# Mutating a minibinder against a potassium channel domain

The target is a potassium channel domain-containing protein from Bacteroidota, possibly just one domain of it. Its site is a largely hydrophobic helical surface with scattered polar and charged residues.

Target: MALSVSLLTLLHGAQCTIWAATFYFNPNIDNLYSFEEAIYFSLITFTTVGYGDVVIDSEWKILAGLEAINGIMMVGWSTALMFSYLQIILKKNIAQ

Starting binder: HHKHLADLGPGGLLAEIFDRYLHLFHIQAFLKKTVIVLIALELIKELKEDAEENGTDPKEEIEEVIEVTKALL

Predicted complex (target, then binder):
């Protein structure tokens, strides 16, 4: 169980990094001044936190909205996976 | 800054944005599938170890893990 949570955390971190690279290396997006800033932006967007302190001010903000939709779906899937596996474990323990 | 953005117009830019999204979606889905397989294998290993410690047969639980994994791929 602990390893599964760690693997899902790494998955979502990798997903955010790929999104960050997409934004950072887009020549039409010029207000992400470092890759670290792009990662931060993707983390808060993917998780739908959206503090609003770092934003994309071009039409490419629509892609960030699509990142948020992708993030909701991926985190929701991870939760469903973990819940389903937990149910298998709990059913076994209760039956004993 | 990009003159090809002005040449494309708003509809062309939206199409480029959605094309970029679809490409990223497929990459994200591939990573997801890879990680779910790794998690399923880890859980199966834990079920086998627990069954060995308790002197039980883990077959039913392993089959349930496989079925859940297939449903969520």

The 73-residue binder meets this site mainly through two helices. All structures here are computed, so every effect on binding is a prediction rather than a measurement. Each mutant is made from, and compared with, the running best, initially the starting binder.

## L to A at position 13, Y to I at 21, V to A at 68

Q: Do these mutations improve the fit to the target?

A: No, predicted binding worsens. The smaller side chains lose target E59, W19 and S84, respectively. Reduced packing may be responsible, though no single mutation is isolated.

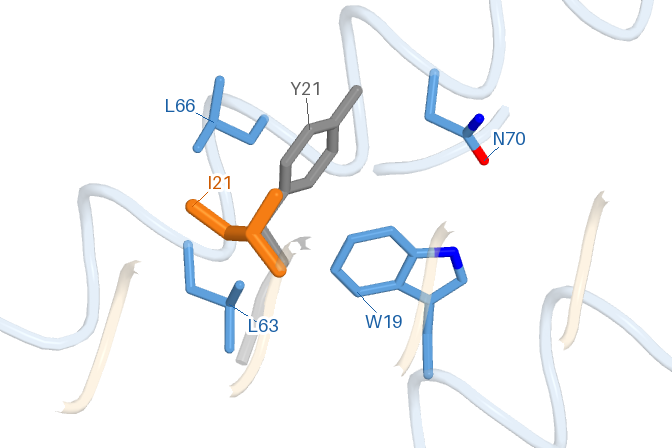
Y to I at position 21 (old side chain gray, new orange), with target W19, L63 and L66 (blue). These views use one predicted model apiece and draw its polar contacts as dashes; some don't hold up in repeat predictions, and the text doesn't count them.

## E to D at position 61, V to G at 68

Q: How does this mutant compare with the running best?

A: It is predicted to bind worse. On the second helix, binder D61 loses target I88 and only grazes K92, while binder G68 has no side chain to cover target S84 and Y85.

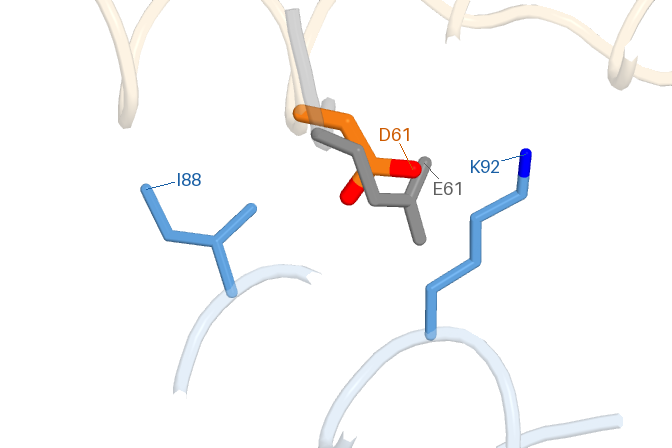
E to D at position 61, with target I88 and K92.

## I to M at position 17, L to T at 43

Q: Will the target be bound less tightly?

A: Yes, in the model. Binder M17 adds target E59, but the smaller, polar T43 loses target I89. Binder D50 also loses its salt bridge to target K92.

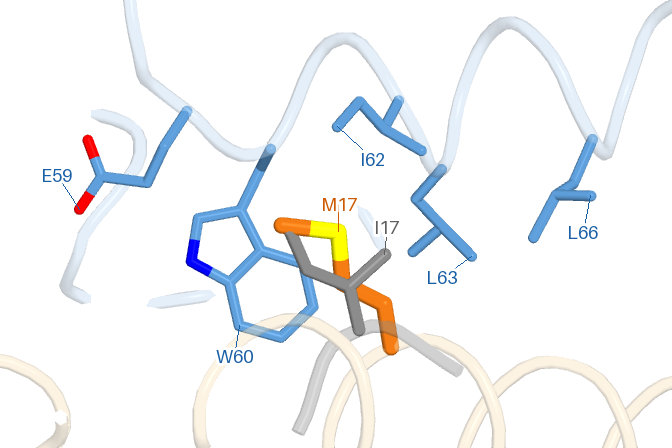
I to M at position 17, with target E59, W60, I62 and L63.

## I to T at position 39, L to M at 72

Q: Which way does binding move?

A: Predicted binding stays about flat. Binder T39 gives up target L7 and L8, while the longer M72 adds target A80, possibly compensating.

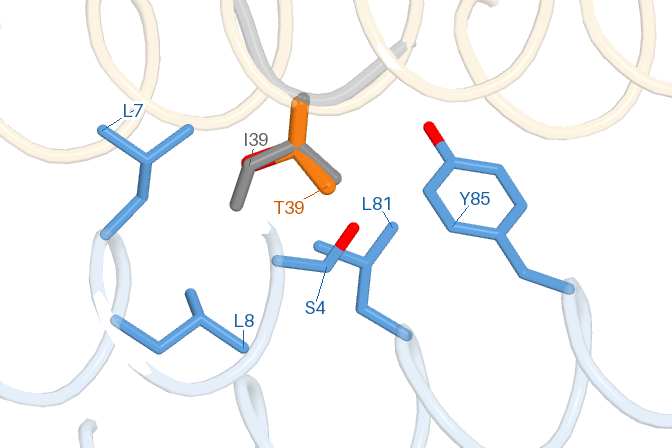
I to T at position 39, with target S4, L7, L8 and Y85.

## K to Y at position 32, L to V at 38

Q: Briefly, what does this pair do to binding?

A: It impairs predicted binding. Binder Y32 gains hydrogen bonds to target W77 and S78, but binder I36 loses that tryptophan, perhaps through crowding. Binder V38, like the leucine before it, only grazes target L7.

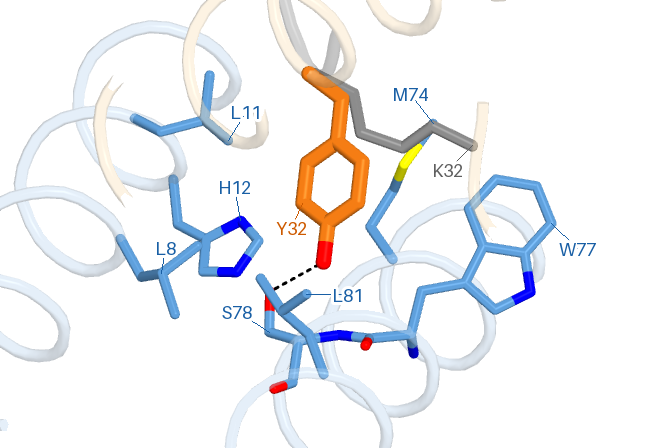
K to Y at position 32, with target L11, W77 and S78.

## L to S at position 5, R to T at 20

Q: Do these mutations improve complementarity?

A: No, predicted binding is essentially unchanged. The binder's loop loses target N28, and binder T20 trades target T22 for L63 while keeping W60.

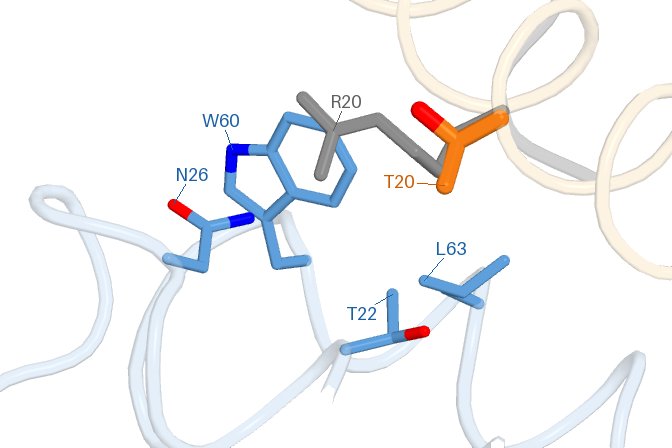
R to T at position 20, with target T22, W60 and L63.

## Y to I at position 21, L to M at 24

Q: How does this mutant fare against the running best?

A: It binds worse in the model. Without its aromatic ring, position 21 loses target W19, while binder M24 exchanges target T22 for I18.

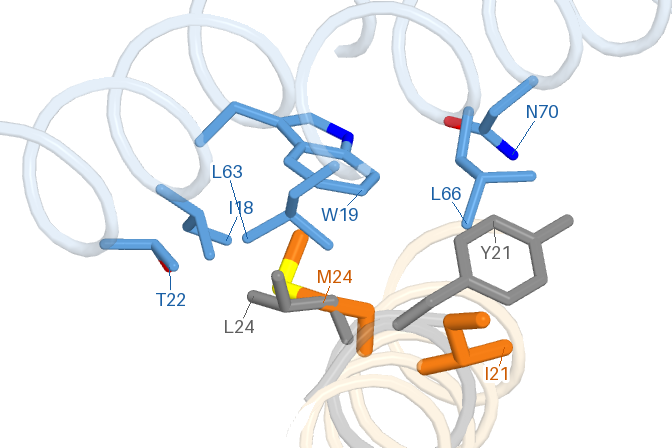
Y to I at position 21 and L to M at 24, with target I18, W19 and L66.

## I to F at position 39, T to Y at 56

Q: Will the target be held less tightly?

A: Yes, that is the prediction, though the pose is too uncertain to assign contacts. Binder I39 normally sits among target S4, L7, L8 and Y85, where a ring may not fit. Loop position 56 starts without a stable contact.

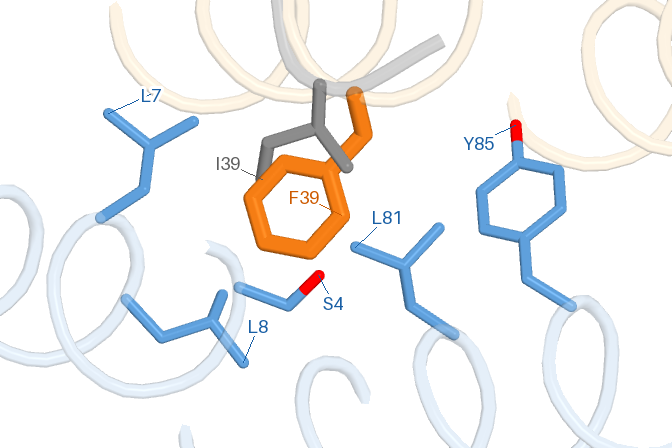
I to F at position 39, with target S4, L7, L8 and Y85.

## L to A at position 5, I to L at 27

Q: In which direction does binding shift?

A: Computed binding stays level. Binder A5 lets go of target N28, while L27 on the binder's first helix rests more fully against target I18.

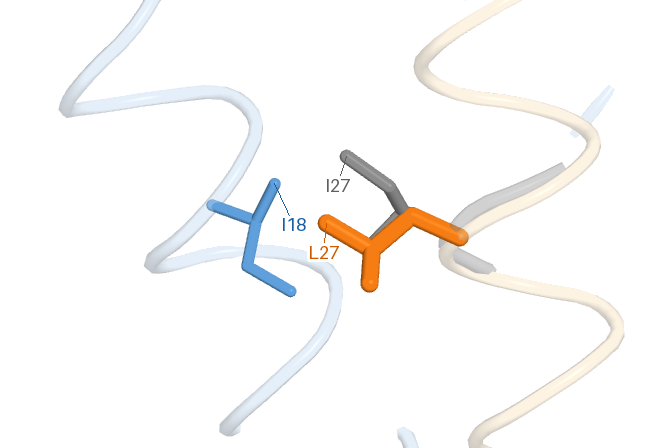
I to L at position 27, with target I18.

## H to K at position 2, Q to N at 28

Q: In short, what happens to binding?

A: Little change is predicted. Binder K2 merely brushes target P27 and N28. The shorter amide at binder position 28 keeps touching target Q15 and adds a hydrogen bond to target N70.

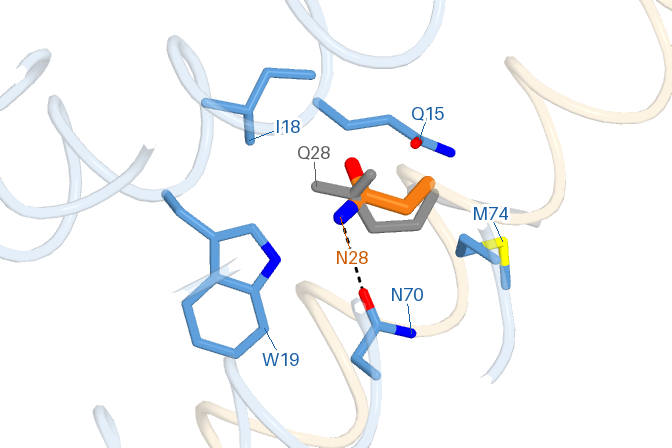
Q to N at position 28, with target Q15 and N70.

## L to G at position 13, L to I at 38, L to K at 41

Q: Does this trio improve the interface?

A: Yes, predicted binding improves, making this the running best. The contacts hardly explain why: binder I17 picks up target E59 as G13 withdraws, position 38 still grazes target L7, and position 41 has no lasting contact either way.

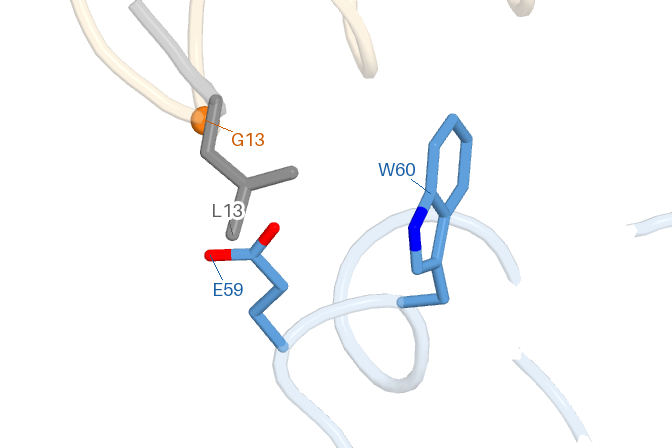
L to G at position 13, with target E59 and W60.

## R to V at position 20, Q to E at 28

Q: How does this mutant compare with the running best?

A: It is predicted to bind better, and both mutations carry forward. Binder V20 loses target T22 but keeps W60 and L63, which plausibly suit a nonpolar neighbor. Binder E28 extends hydrogen bonding from target Q15 alone to W19 and N70, all potential donors to a carboxylate.

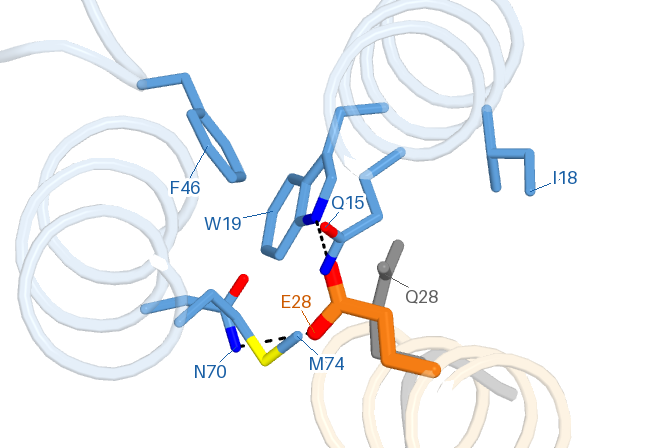
Q to E at position 28, with target Q15, W19 and N70.

## V to I at position 20, L to P at 24

Q: Will the target be bound less tightly?

A: Yes, far less tightly in the model. Binder I20 loses target L63. Binder P24 still touches target W19 and T22, but proline lacks a backbone hydrogen-bond donor and probably destabilizes the helix.

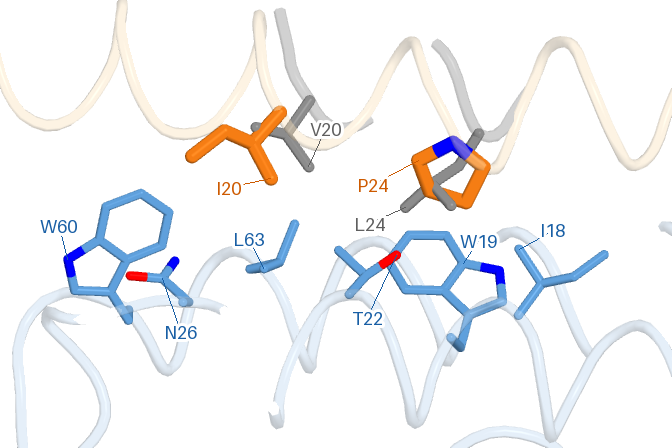
V to I at position 20 and L to P at 24, with target W19, T22 and W60.

## G to Q at position 11, Y to V at 21, I to S at 39

Q: Which way does binding go?

A: Predicted binding holds roughly steady. Binder Q11 stays off the interface, V21 loses target W19, and position 39 sheds most of its packing. New contacts, including binder V35 with target L7, may compensate.

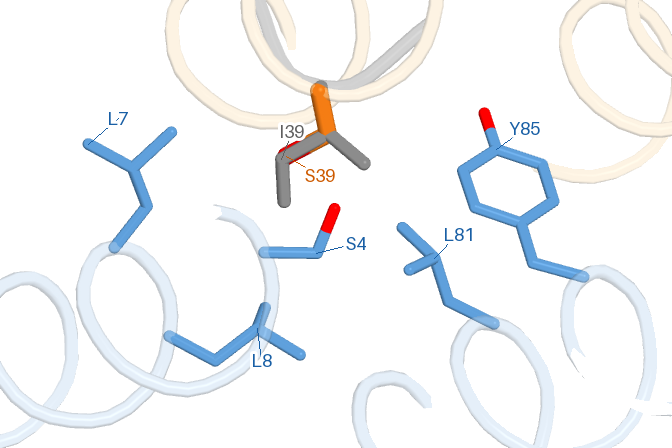
I to S at position 39, with target S4, L7 and Y85.

## E to I at position 16, L to W at 31

Q: Briefly, what is the effect on binding?

A: Predicted binding is greatly impaired. Position 16 still meets target W60 and position 31 still meets target L11, so the contacts leave the drop unexplained.

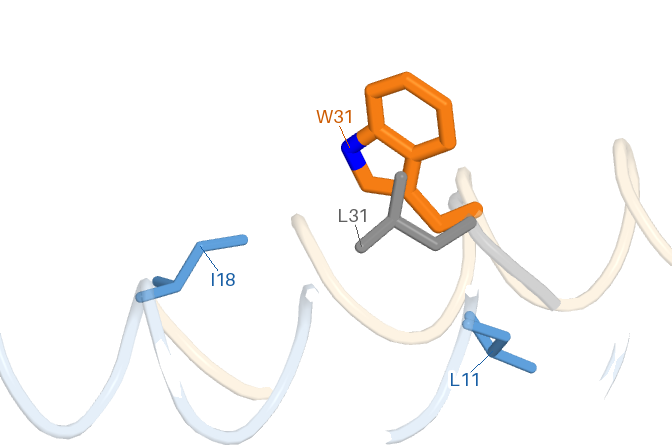
L to W at position 31, with target L11 and I18.

## E to Q at position 28, I to F at 36

Q: Does this pair improve complementarity?

A: Yes, modelled binding improves, and this becomes the running best. Binder F36 keeps target W77 and L81 and adds L8 and S78, suggesting that its ring fills spare room. The restored binder Q28 bonds only to target Q15, giving up W19 and N70. Neither mutation is tested alone.

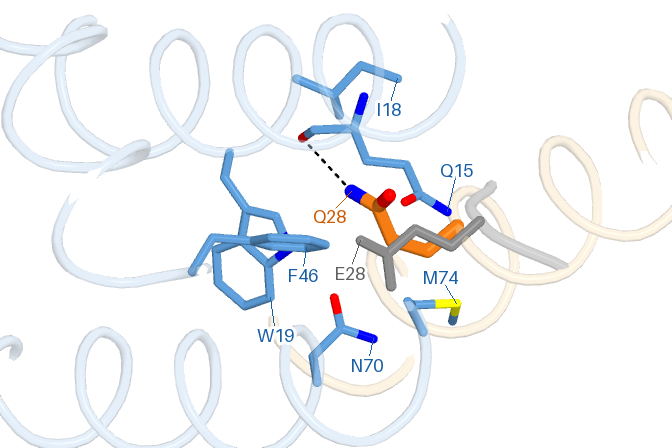
E to Q at position 28, with target Q15, W19 and N70.

## I to V at position 17, A to L at 29

Q: How does this mutant stand against the running best?

A: It is expected to bind comparably. The shorter binder V17 loses target E59, while the larger L29 settles against target M74 and W77.

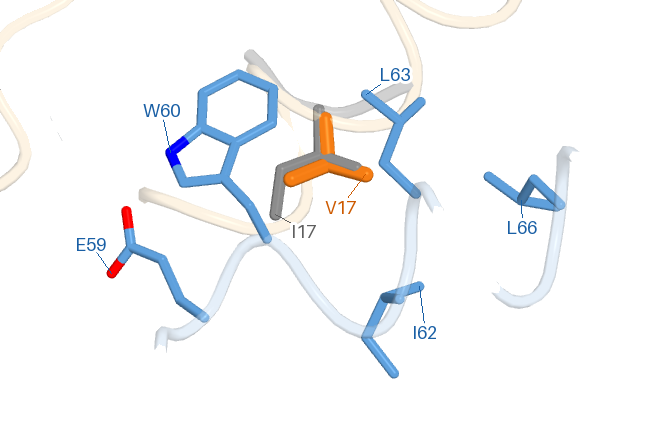
I to V at position 17, with target E59, W60, I62 and L63.

## I to R at position 17, L to Y at 24, F to P at 36

Q: Will the hold on the target loosen?

A: Yes, predicted binding is far weaker. Binder R17 loses hydrophobic target I62 and L63. Binder P36 loses target L8 and S78 and likely disrupts the helix. New hydrogen bonds from binder Y24 to target Q15, W19 and N70 do not rescue the mutant.

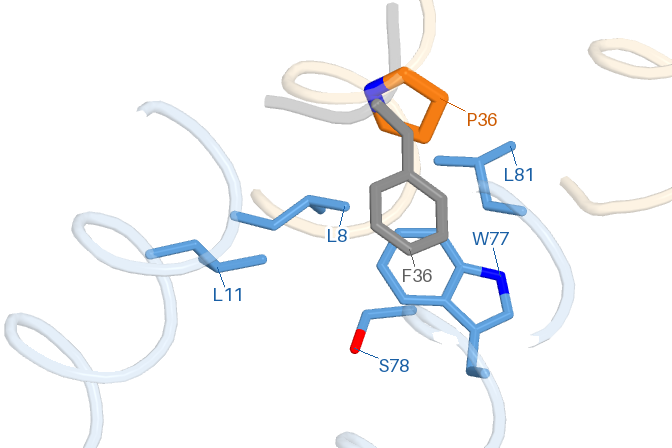
F to P at position 36, with target L8, W77, S78 and L81.

## What this target wants

The best design overall: HHKHLADLGPGGGLAEIFDVYLHLFHIQAFLKKTVFVIIAKELIKELKEDAEENGTDPKEEIEEVIEVTKALL

It carries L to G at position 13, R to V at 20, I to F at 36, L to I at 38 and L to K at 41, and is predicted to bind far better than the start.

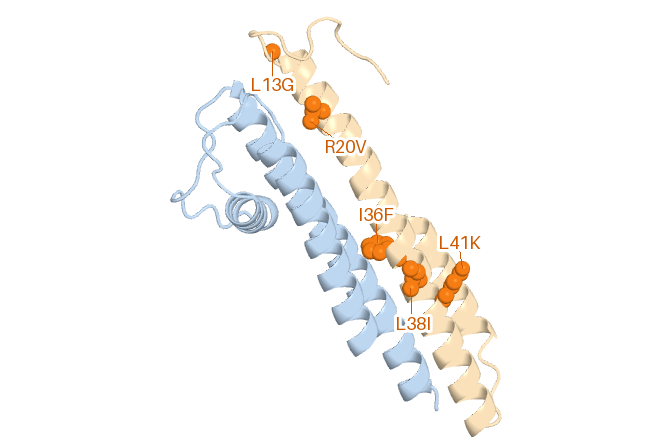
The final complex, with the target pale blue, the binder pale orange and side chains that differ from the start as orange spheres.

The predictions favor a mostly hydrophobic face on the first helix: aliphatic I17 and V20 against target W60 and L63, Y21 and L24 against target W19, and aromatic F36 between target L8 and W77. Within that face, position 28 suits a hydrogen-bonding partner for target Q15, whether glutamine, asparagine or glutamate.

On the second helix, they favor keeping binder V68 against target S84 and Y85, and long acidic side chains at 61 and 64 near target I88, K91 and K92.

They disfavor proline in the first helix and mutants that shrink position 68. Mutants with aromatics at 31, 32 or 39 also fare worse, whereas small polar residues at 39 are tolerated, and losing binder Y21 is tolerated in only one combination. Because the mutations come in groups, each of these preferences remains an inference.